# Reviewing a nanobody interface with a LuxR family regulator

A leucine on the face of a helix marked the middle of this site, with small alanines to one side and a rim of charged and polar residues to the other. It belonged to the target, a LuxR family transcriptional regulator from Actinomycetes, possibly represented here by just one domain.

Target sequence: MGPDARLDRLTDRESAVLALVAAGRSNPAIARELHVSLSAVEKHVNAIFQKLELQPGPDTHRRVAASVAYLRDRP

Starting nanobody (VHH): EVQLVESGGGLVQPGGSLTLSCAASGFTINGYFMAWYRQAPGKKRELVAYILLNGLTWYMKSVKGRFTISRDNAKNSVYLQMNSLRAEDTAVYYCAADSSETEEHYWGQGTLVTVSS

Backbone model:
């Protein structure tokens, strides 16, 4: 099961954050656009990685992998 | 003067449709993150949908597939097409504009949508 199949695990807030990550927005920009603190965005990004089962490692870039999963799931 | 003015709200039956409009004046929307929020009585305001300049959209789970956000930069307007309306969609709907490069943030006054038999 790939990360795009796990997108249903995300809350609405996490999904809104992921869509902006996939649009290339930085965490500070996301915080301003969604009217939340930077620390809240960081927590959401970490929760996204956990729910998509994206592990840190030398052969992976989790932010890119999450973005690809989001973009592949779009209609 | 900067304004966002929502229109198109009203009373509609479950299963019905409405189109909300948000007309901007005093600035151009083409540089802005545009969003619809809603607030039902006694509830916190919640993000419903947003649209970026490049056309990328996001929808909250309960409205995905039923609502469509769009922008028309030539008319300086944003729209929310709401289909298959349900009682839980009853709320005041607000248009919002945000710049990711500044702290500029604008809200409309809201338009009431009531979904009732």
């Amino acid at each position: 099961m790939g990360p795009d199949a796990r997108l249903d695990r995300l809350t609405d807030r996490e999904s809104a954050v992921l869509a902006l990550v996939a649009a290339g927005r930085s965490n500070p920009a996301i915080a301003r656009e969604l009217h939340v603190s930077l620390s809240a965005v960081e927590k959401h990004v970490n929760a996204i990685f956990q729910k998509l089962e994206l592990q840190p490692g030398p052969d992976t870039h989790r932010r890119v992998a999450a973005s690809v999963a989001y973009l592949r799931d779009r209609p | 003067e900067v304004q966002l003015v929502e229109s198109g709200g009203g009373l509609v039956q479950p299963g019905g449709s409405l189109t909300l409009s948000c007309a901007a004046s005093g600035f151009t929307i083409n540089g802005y993150f545009m969003a619809w929020y809603r607030q039902a009585p006694g509830k916190k305001r919640e993000l419903v949908a947003y649209i970026l300049l490049n056309g990328l959209t996001w929808y909250m789970k309960s409205v995905k597939g039923r609502f469509t956000i769009s922008r028309d930069n030539a008319k300086n307007s944003v729209y929310l097409q709401m289909n298959s309306l349900r009682a839980e969609d009853t709320a005041v709907y607000y248009c919002a504009a945000d710049s990711s490069e500044t702290e500029e943030h604008y809200w409309g006054q809201g338009t009431l949508v009531t979904v009732s038999s």

Nothing was tested at the bench; all structures and effects on binding were computed predictions. Residues are numbered sequentially along each chain, without an antibody numbering scheme. In each round, a script made replacements in the parent sequence, meaning the best design up to that point.

## The helical face

Round 1 made the CDR2 replacement Y50I, which was predicted to be strongly deleterious. The binder's Tyr50 had rested against target Ala16 and the central Leu20, hydrogen bonding to their backbone. With isoleucine, the nanobody could not be placed reliably. A shorter, branched side chain without a hydroxyl probably could neither cover that surface nor reach the backbone.

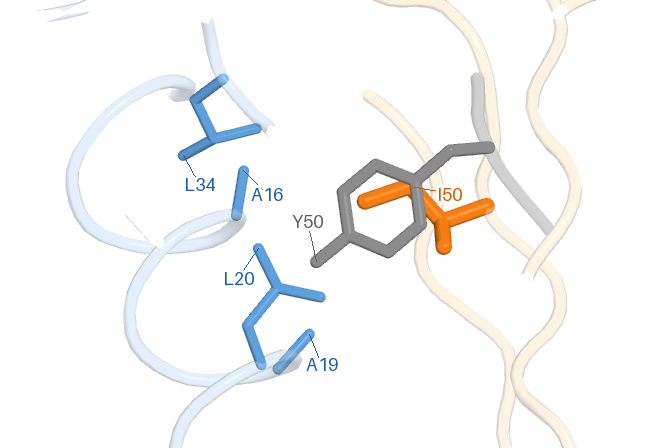
Y50I beside target Ala16, Ala19, Leu20 and Leu34, with the old side chain gray, the new one orange and target residues blue. Only one of the repeated predictions is pictured each time, with dashes for its possible hydrogen bonds; the text goes by what most predictions agree on, which may be fewer bonds.

In round 2, T57D+W58Y+D98K brought a large predicted loss. In CDR2, Trp58 had lain across target Asp12, Ser15, Ala16 and Ala19 and hydrogen bonded to Ser15, while Thr57 only grazed target Tyr70 and Arg74. Asp98 of CDR3 had hydrogen bonded to target His35. No dependable complex emerged. Tyrosine may have covered too little of the helix, but either new charge could also have contributed.

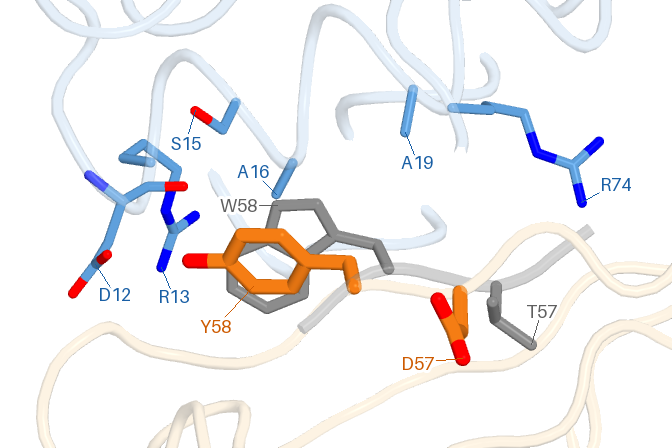
W58Y and T57D with target Asp12, Arg13, Ser15, Ala16, Ala19 and Arg74.

Round 3 combined F33A+Y50R+H105Y, and computed binding went down sharply. Phe33 of CDR1 had touched target Leu20 and Glu33, and His105 of CDR3 had leaned on target His35 and hydrogen bonded to it. The variant's placement was uncertain. Removing the rings of binder Phe33 and Tyr50 plausibly uncovered target Leu20 while bringing a charge beside it.

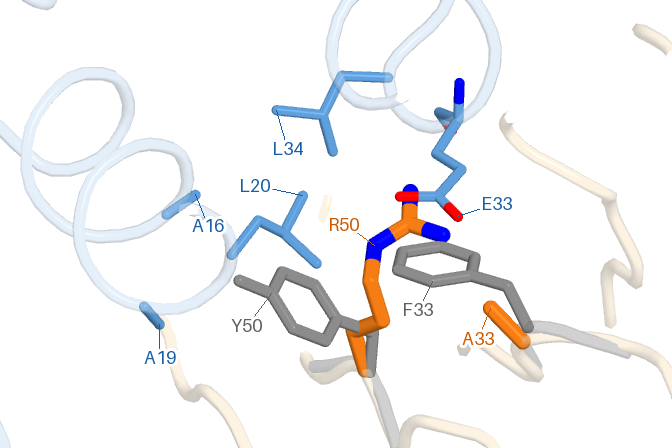
Y50R and F33A overlaid on the parent's pose, with target Ala16, Ala19, Leu20, Glu33 and Leu34.

With F33D+L56K+W58L in round 4, predicted binding was much weaker. Besides removing the binder's Phe33 and Trp58 rings, this replaced CDR2 Leu56, which had sat against target Ala23 and Arg74. No trustworthy arrangement resulted. Aspartate near target Glu33 and lysine near target Arg74 might have added repulsion to the lost packing. The starting design remained the parent sequence.

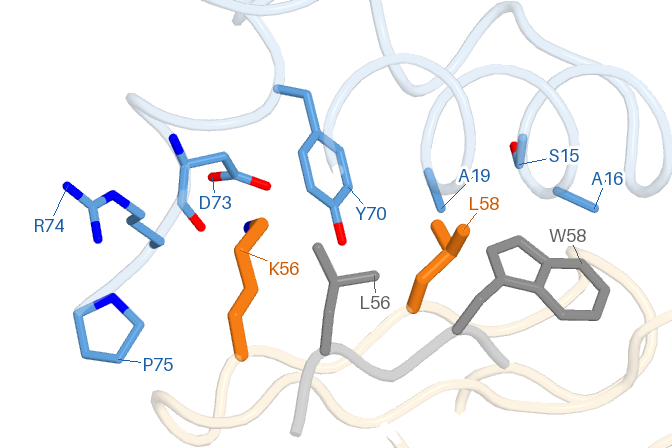
W58L and L56K with target Ser15, Ala16, Ala19, Tyr70, Asp73, Arg74 and Pro75.

## The polar rim and surrounding loops

Round 5 introduced L53E+T57S+D98V and gave a large predicted gain. In CDR2, Leu53 had lacked a stable partner, whereas Glu53 formed a salt bridge with target Arg25. Binder Ser57 skimmed target Tyr70 and Arg74 much as threonine had. In CDR3, Val98 packed against target Glu33 in place of the aspartate's hydrogen bond to target His35. Nearby, binder His105 gained a hydrogen bond to the backbone of target Arg32, while binder Ser100 lost its hydrogen bond to target Arg25 and its packing on target Glu33.

Better charge matching was a reasonable explanation, since an acid arrived beside an arginine and another left the vicinity of a glutamate. No replacement was isolated, however, and all three were carried forward as the new parent sequence.

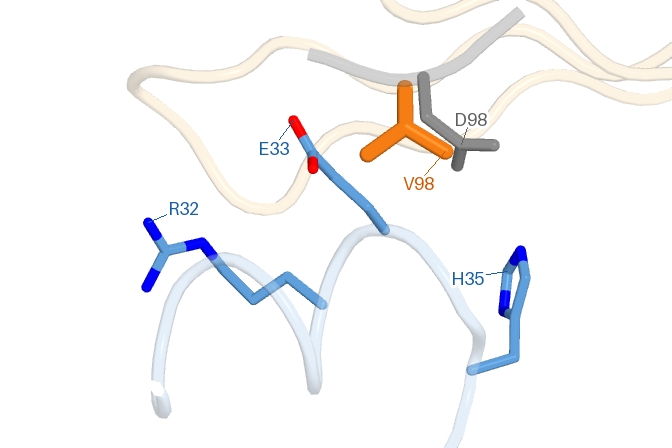
D98V with target Arg32, Glu33 and His35.

E53I+E103R+H105A, in round 6, was predicted to be highly deleterious. It removed the salt bridge to target Arg25 and the binder histidine that had engaged target Arg32 and His35. It also reversed the charge of CDR3 Glu103, which had lain against target Arg32. The complex became uncertain, perhaps because a more positive binder suited these arginines poorly.

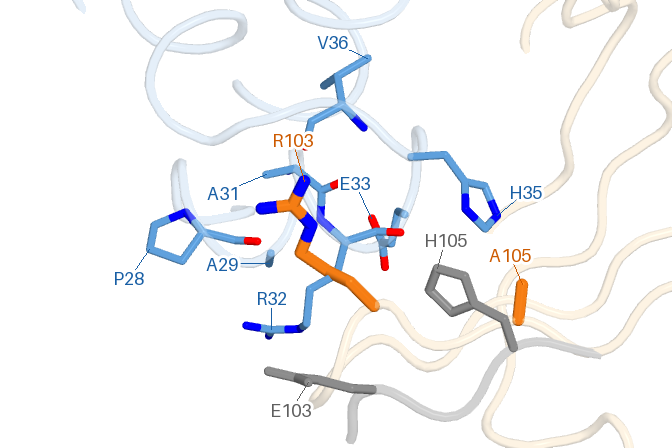
E103R and H105A overlaid on the parent's pose, with target Pro28, Ala29, Ala31, Arg32, Glu33, His35 and Val36.

Round 7 tried E53L+S57T+H105Y, and the modelled interface deteriorated severely. Binder positions 53 and 57 reverted to their starting residues, giving up the bridge to target Arg25, and no reliable placement remained. Val98 was thus insufficient in this setting, although the bulkier tyrosine beside target His35 may have done harm of its own.

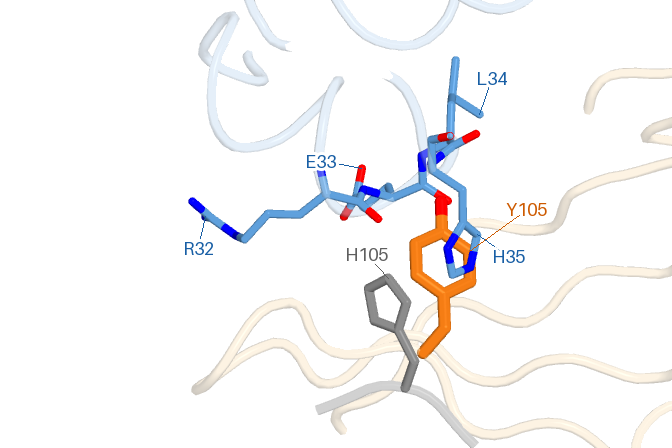
H105Y overlaid on the parent's pose, with target Arg32, Glu33, Leu34 and His35.

The round 8 replacement, N30S, was predicted to be neutral. Neither asparagine nor serine at this CDR1 position made lasting contact with the target, which fitted the result. It was not kept.

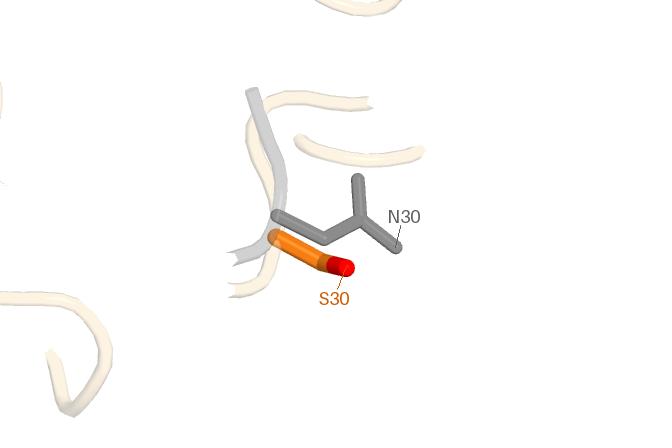
N30S, with no target residue near enough to draw.

After H105E in round 9, computed binding was about the same. The binder's histidine had packed on target His35 and bonded to the backbone of target Arg32; glutamate instead hydrogen bonded to His35. One polar arrangement apparently compensated for the other, and the parent sequence retained His105.

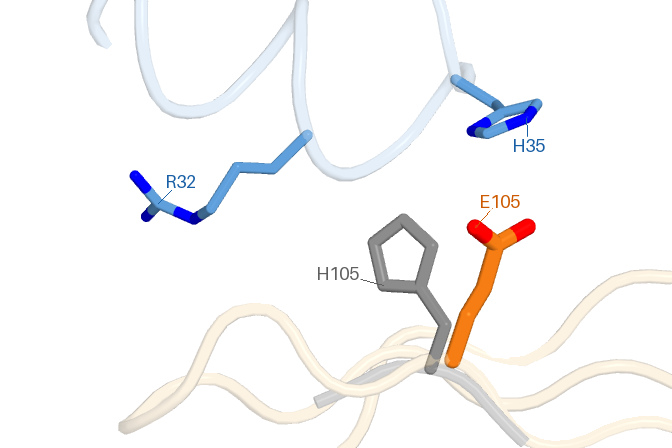
H105E with target Arg32 and His35.

## The patch around target Leu20

Round 10 made F33R, and predicted binding was weaker. Binder Phe33 had packed on target Leu20 and Glu33, whereas arginine hydrogen bonded to the Glu33 backbone. The binder's Tyr50 also lost contact with target Leu34, and its Leu52 with target Arg25. In exchange, binder Leu56 reached target Ala23, the backbone of binder Ser57 bonded to target Tyr70, and framework Lys61 bonded to the backbone of target Asp8. These outlying gains seemingly did not repay the lost central packing, and Phe33 stayed.

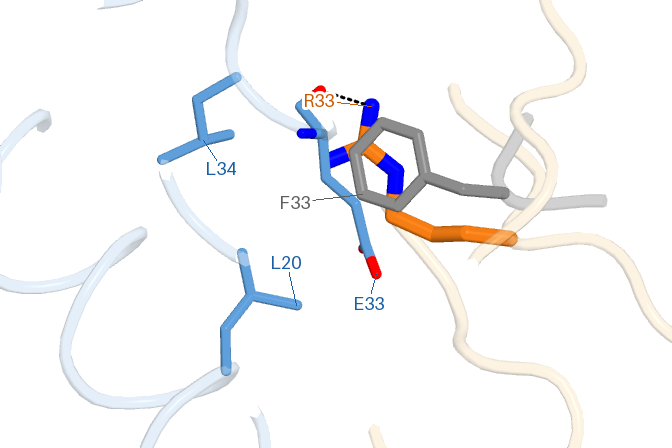
F33R with target Leu20, Glu33 and Leu34.

For Y50M+L52D+H105L in round 11, the predicted loss was large. In the parent sequence, Tyr50 covered target Ala16, Leu20 and Leu34 and bonded to the Ala16 backbone, while its CDR2 neighbor Leu52 met target Leu20 and Arg25. The variant found no convincing position. Losing the ring and putting a carboxylate beside target Leu20 were likely costs, inseparable here from the loss of a polar side chain at binder position 105.

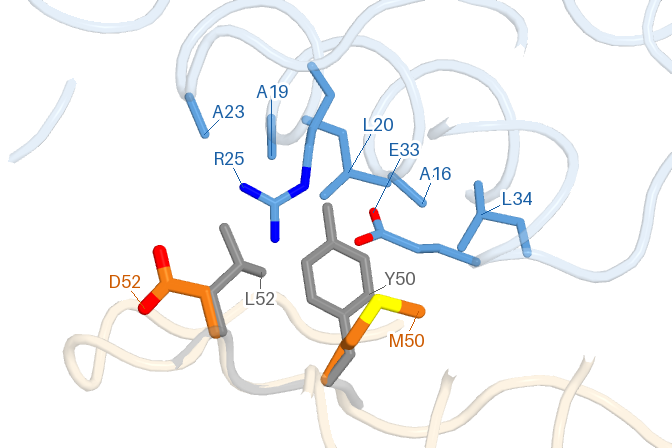
Y50M and L52D overlaid on the parent's pose, with target Ala16, Ala19, Leu20, Ala23, Arg25, Glu33 and Leu34.

Round 12 brought Y50N+L52I+S57G, and computed binding went far down. No reliable new contacts could be assigned. Asparagine was probably too small and polar to replace tyrosine over target Leu20. Isoleucine kept binder position 52 hydrophobic but altered its branching, and glycine may have loosened CDR2.

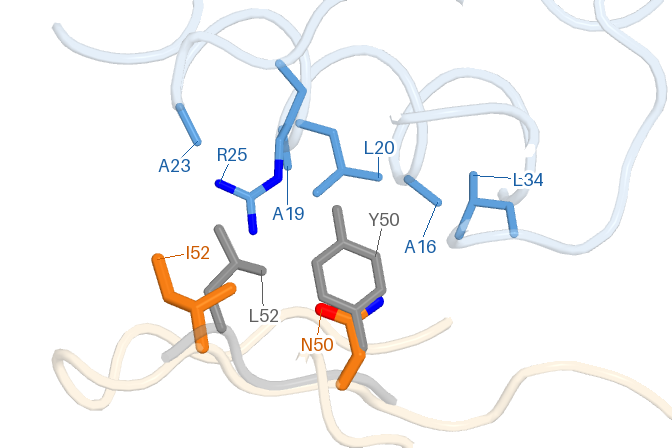
Y50N and L52I overlaid on the parent's pose, with target Ala16, Ala19, Leu20, Ala23, Arg25 and Leu34.

Y50E, alone in round 13, was predicted to be strongly deleterious. The nanobody's placement became doubtful. Glutamate offered no ring for target Ala16, Leu20 and Leu34, and no hydroxyl to donate a backbone hydrogen bond. Since nonpolar isoleucine had also fared badly, tyrosine's shape and bonding seemed to matter beyond simple hydrophobicity.

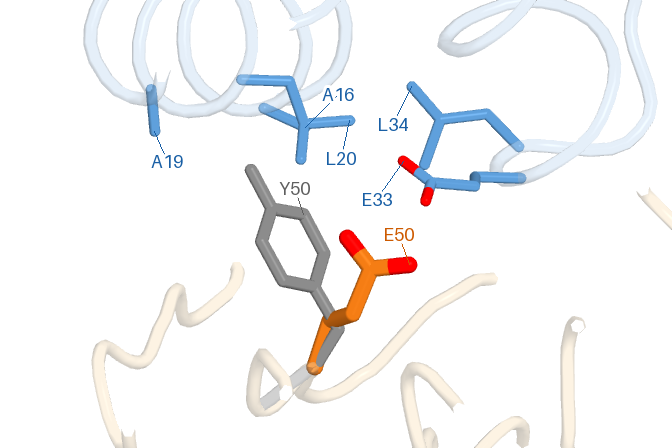
Y50E overlaid on the parent's pose, with target Ala16, Ala19, Leu20, Glu33 and Leu34.

In round 14, W58N made predicted binding much weaker. The binder gave up the indole that had spanned target Asp12, Ser15, Ala16 and Ala19 and bonded to Ser15, and no dependable complex remained. Small side chains leave a helix surface open to a broad ring. Asparagine could form hydrogen bonds, but presumably could not supply that coverage.

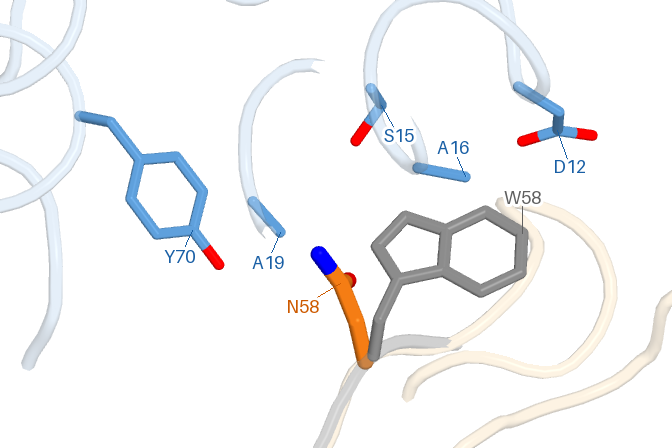
W58N overlaid on the parent's pose, with target Asp12, Ser15, Ala16, Ala19 and Tyr70.

Round 15 joined Y50S+L56G+E103M, with a large predicted loss. Binder Leu56 had no persistent contact in this parent sequence, while Glu103 lay against target Arg32. The variant could not be positioned with confidence. Earlier rounds suggested that losing Tyr50 was enough to explain this, so little could be learned about the other replacements.

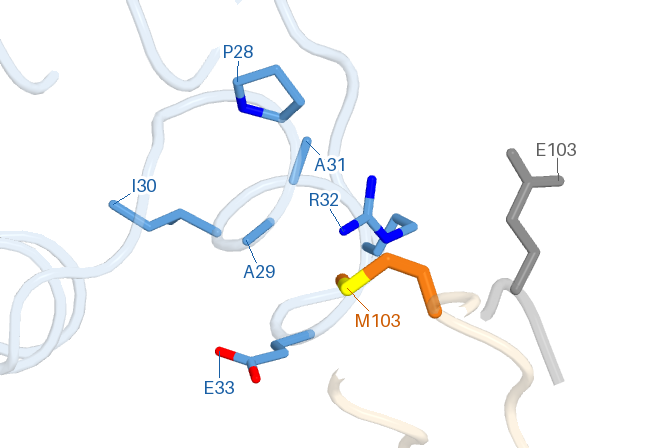
E103M overlaid on the parent's pose, with target Pro28, Ala29, Ile30, Ala31, Arg32 and Glu33.

With L52P in round 16, the modelled interface deteriorated greatly. The binder's leucine had rested on target Leu20 and Arg25, and proline left the docking uncertain. It may have both removed that packing and distorted the CDR2 backbone.

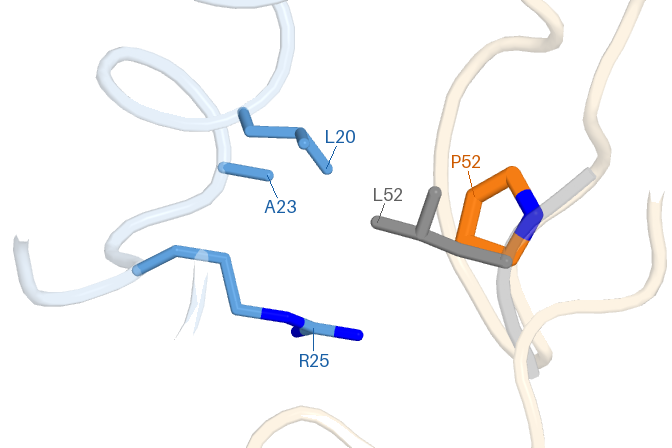
L52P overlaid on the parent's pose, with target Leu20, Ala23 and Arg25.

Round 17 tested L52R, and computed binding dropped steeply. Again no reliable placement emerged. Arginine lacked proline's backbone restriction, but would have brought a long, positive side chain toward target Leu20 and Arg25. Together, these rounds suggested a need for leucine's compact, nonpolar fit, and the parent sequence kept it.

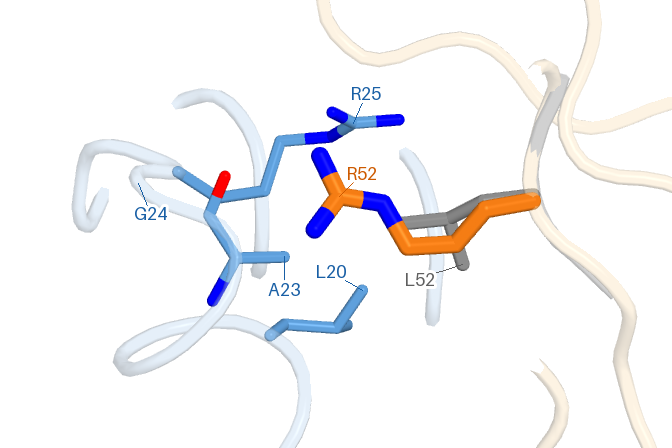
L52R overlaid on the parent's pose, with target Leu20, Ala23, Gly24 and Arg25.

## The edges of CDR2 and CDR3

E53P, in round 18, produced a large predicted loss. It eliminated the salt bridge to target Arg25 and left the complex poorly defined. Every variant that gave up binder Glu53 had fared badly, supporting a role for the charge pair, although proline could also have bent the loop.

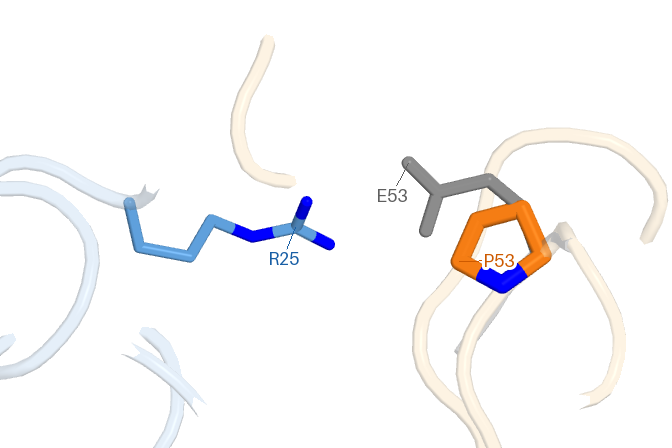
E53P overlaid on the parent's pose, with target Arg25.

S99N, in round 19, was predicted to be beneficial. Neither residue at this CDR3 position held a steady contact with the target, so direct contacts did not explain the gain. Elsewhere, framework Tyr37 came against target His35 and binder Ser100 against target Ala29, while binder His105 lost its bond to the backbone of target Arg32. A shift in the loop's shape may have been responsible. The replacement was carried forward.

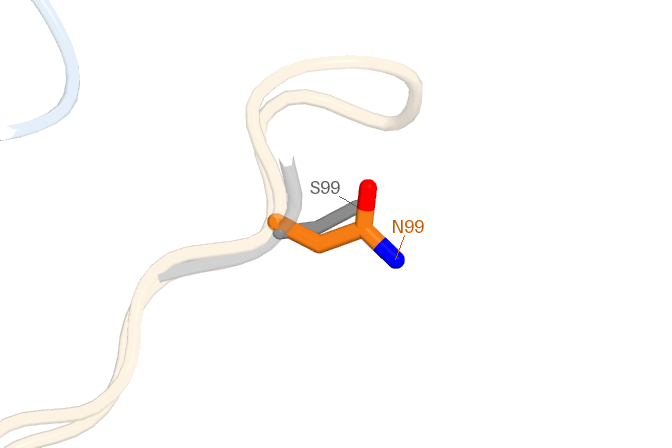
S99N, with no target residue near enough to draw.

## The interface as a whole

The best design carried L53E+T57S+D98V+S99N. Its predicted binding was much stronger than that of the starting nanobody, and its interface was modelled with confidence.

Final sequence: EVQLVESGGGLVQPGGSLTLSCAASGFTINGYFMAWYRQAPGKKRELVAYILENGLSWYMKSVKGRFTISRDNAKNSVYLQMNSLRAEDTAVYYCAAVNSETEEHYWGQGTLVTVSS

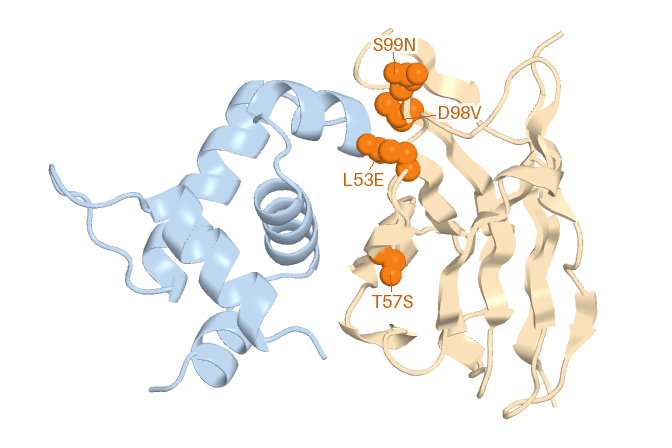
The final complex, with the target pale blue, the binder pale orange and side chains that differ from the start as orange spheres.

The predictions favored an aromatic and nonpolar center on the binder: Tyr50 over target Ala16, Leu20 and Leu34 with a hydrogen bond to the backbone, Trp58 along the helix at target Ser15, and Phe33 and Leu52 around target Leu20. Single replacements supported each of these, with a smaller penalty at position 33 than at the others. Framework Lys61 bonded to target Leu10 and Asp12, and framework Tyr37 and Trp107 lay against target His35, but none of them was varied.

At the rim, the predictions favored an acid at binder position 53 facing target Arg25, in combination with Ser57 and an uncharged Val98 beside target Glu33. Asn99 appeared to help indirectly, in a CDR3 whose Ser100 ended up engaging target Ala29, Arg32 and Glu33 and whose Glu103 stayed against target Arg32. Binder position 105 accepted histidine or glutamate, and position 30 accepted asparagine or serine. The changes to avoid, on this computed evidence, were shrinking the rings at binder positions 50 and 58, putting charge into the patch around target Leu20, and placing proline at binder position 52 or 53.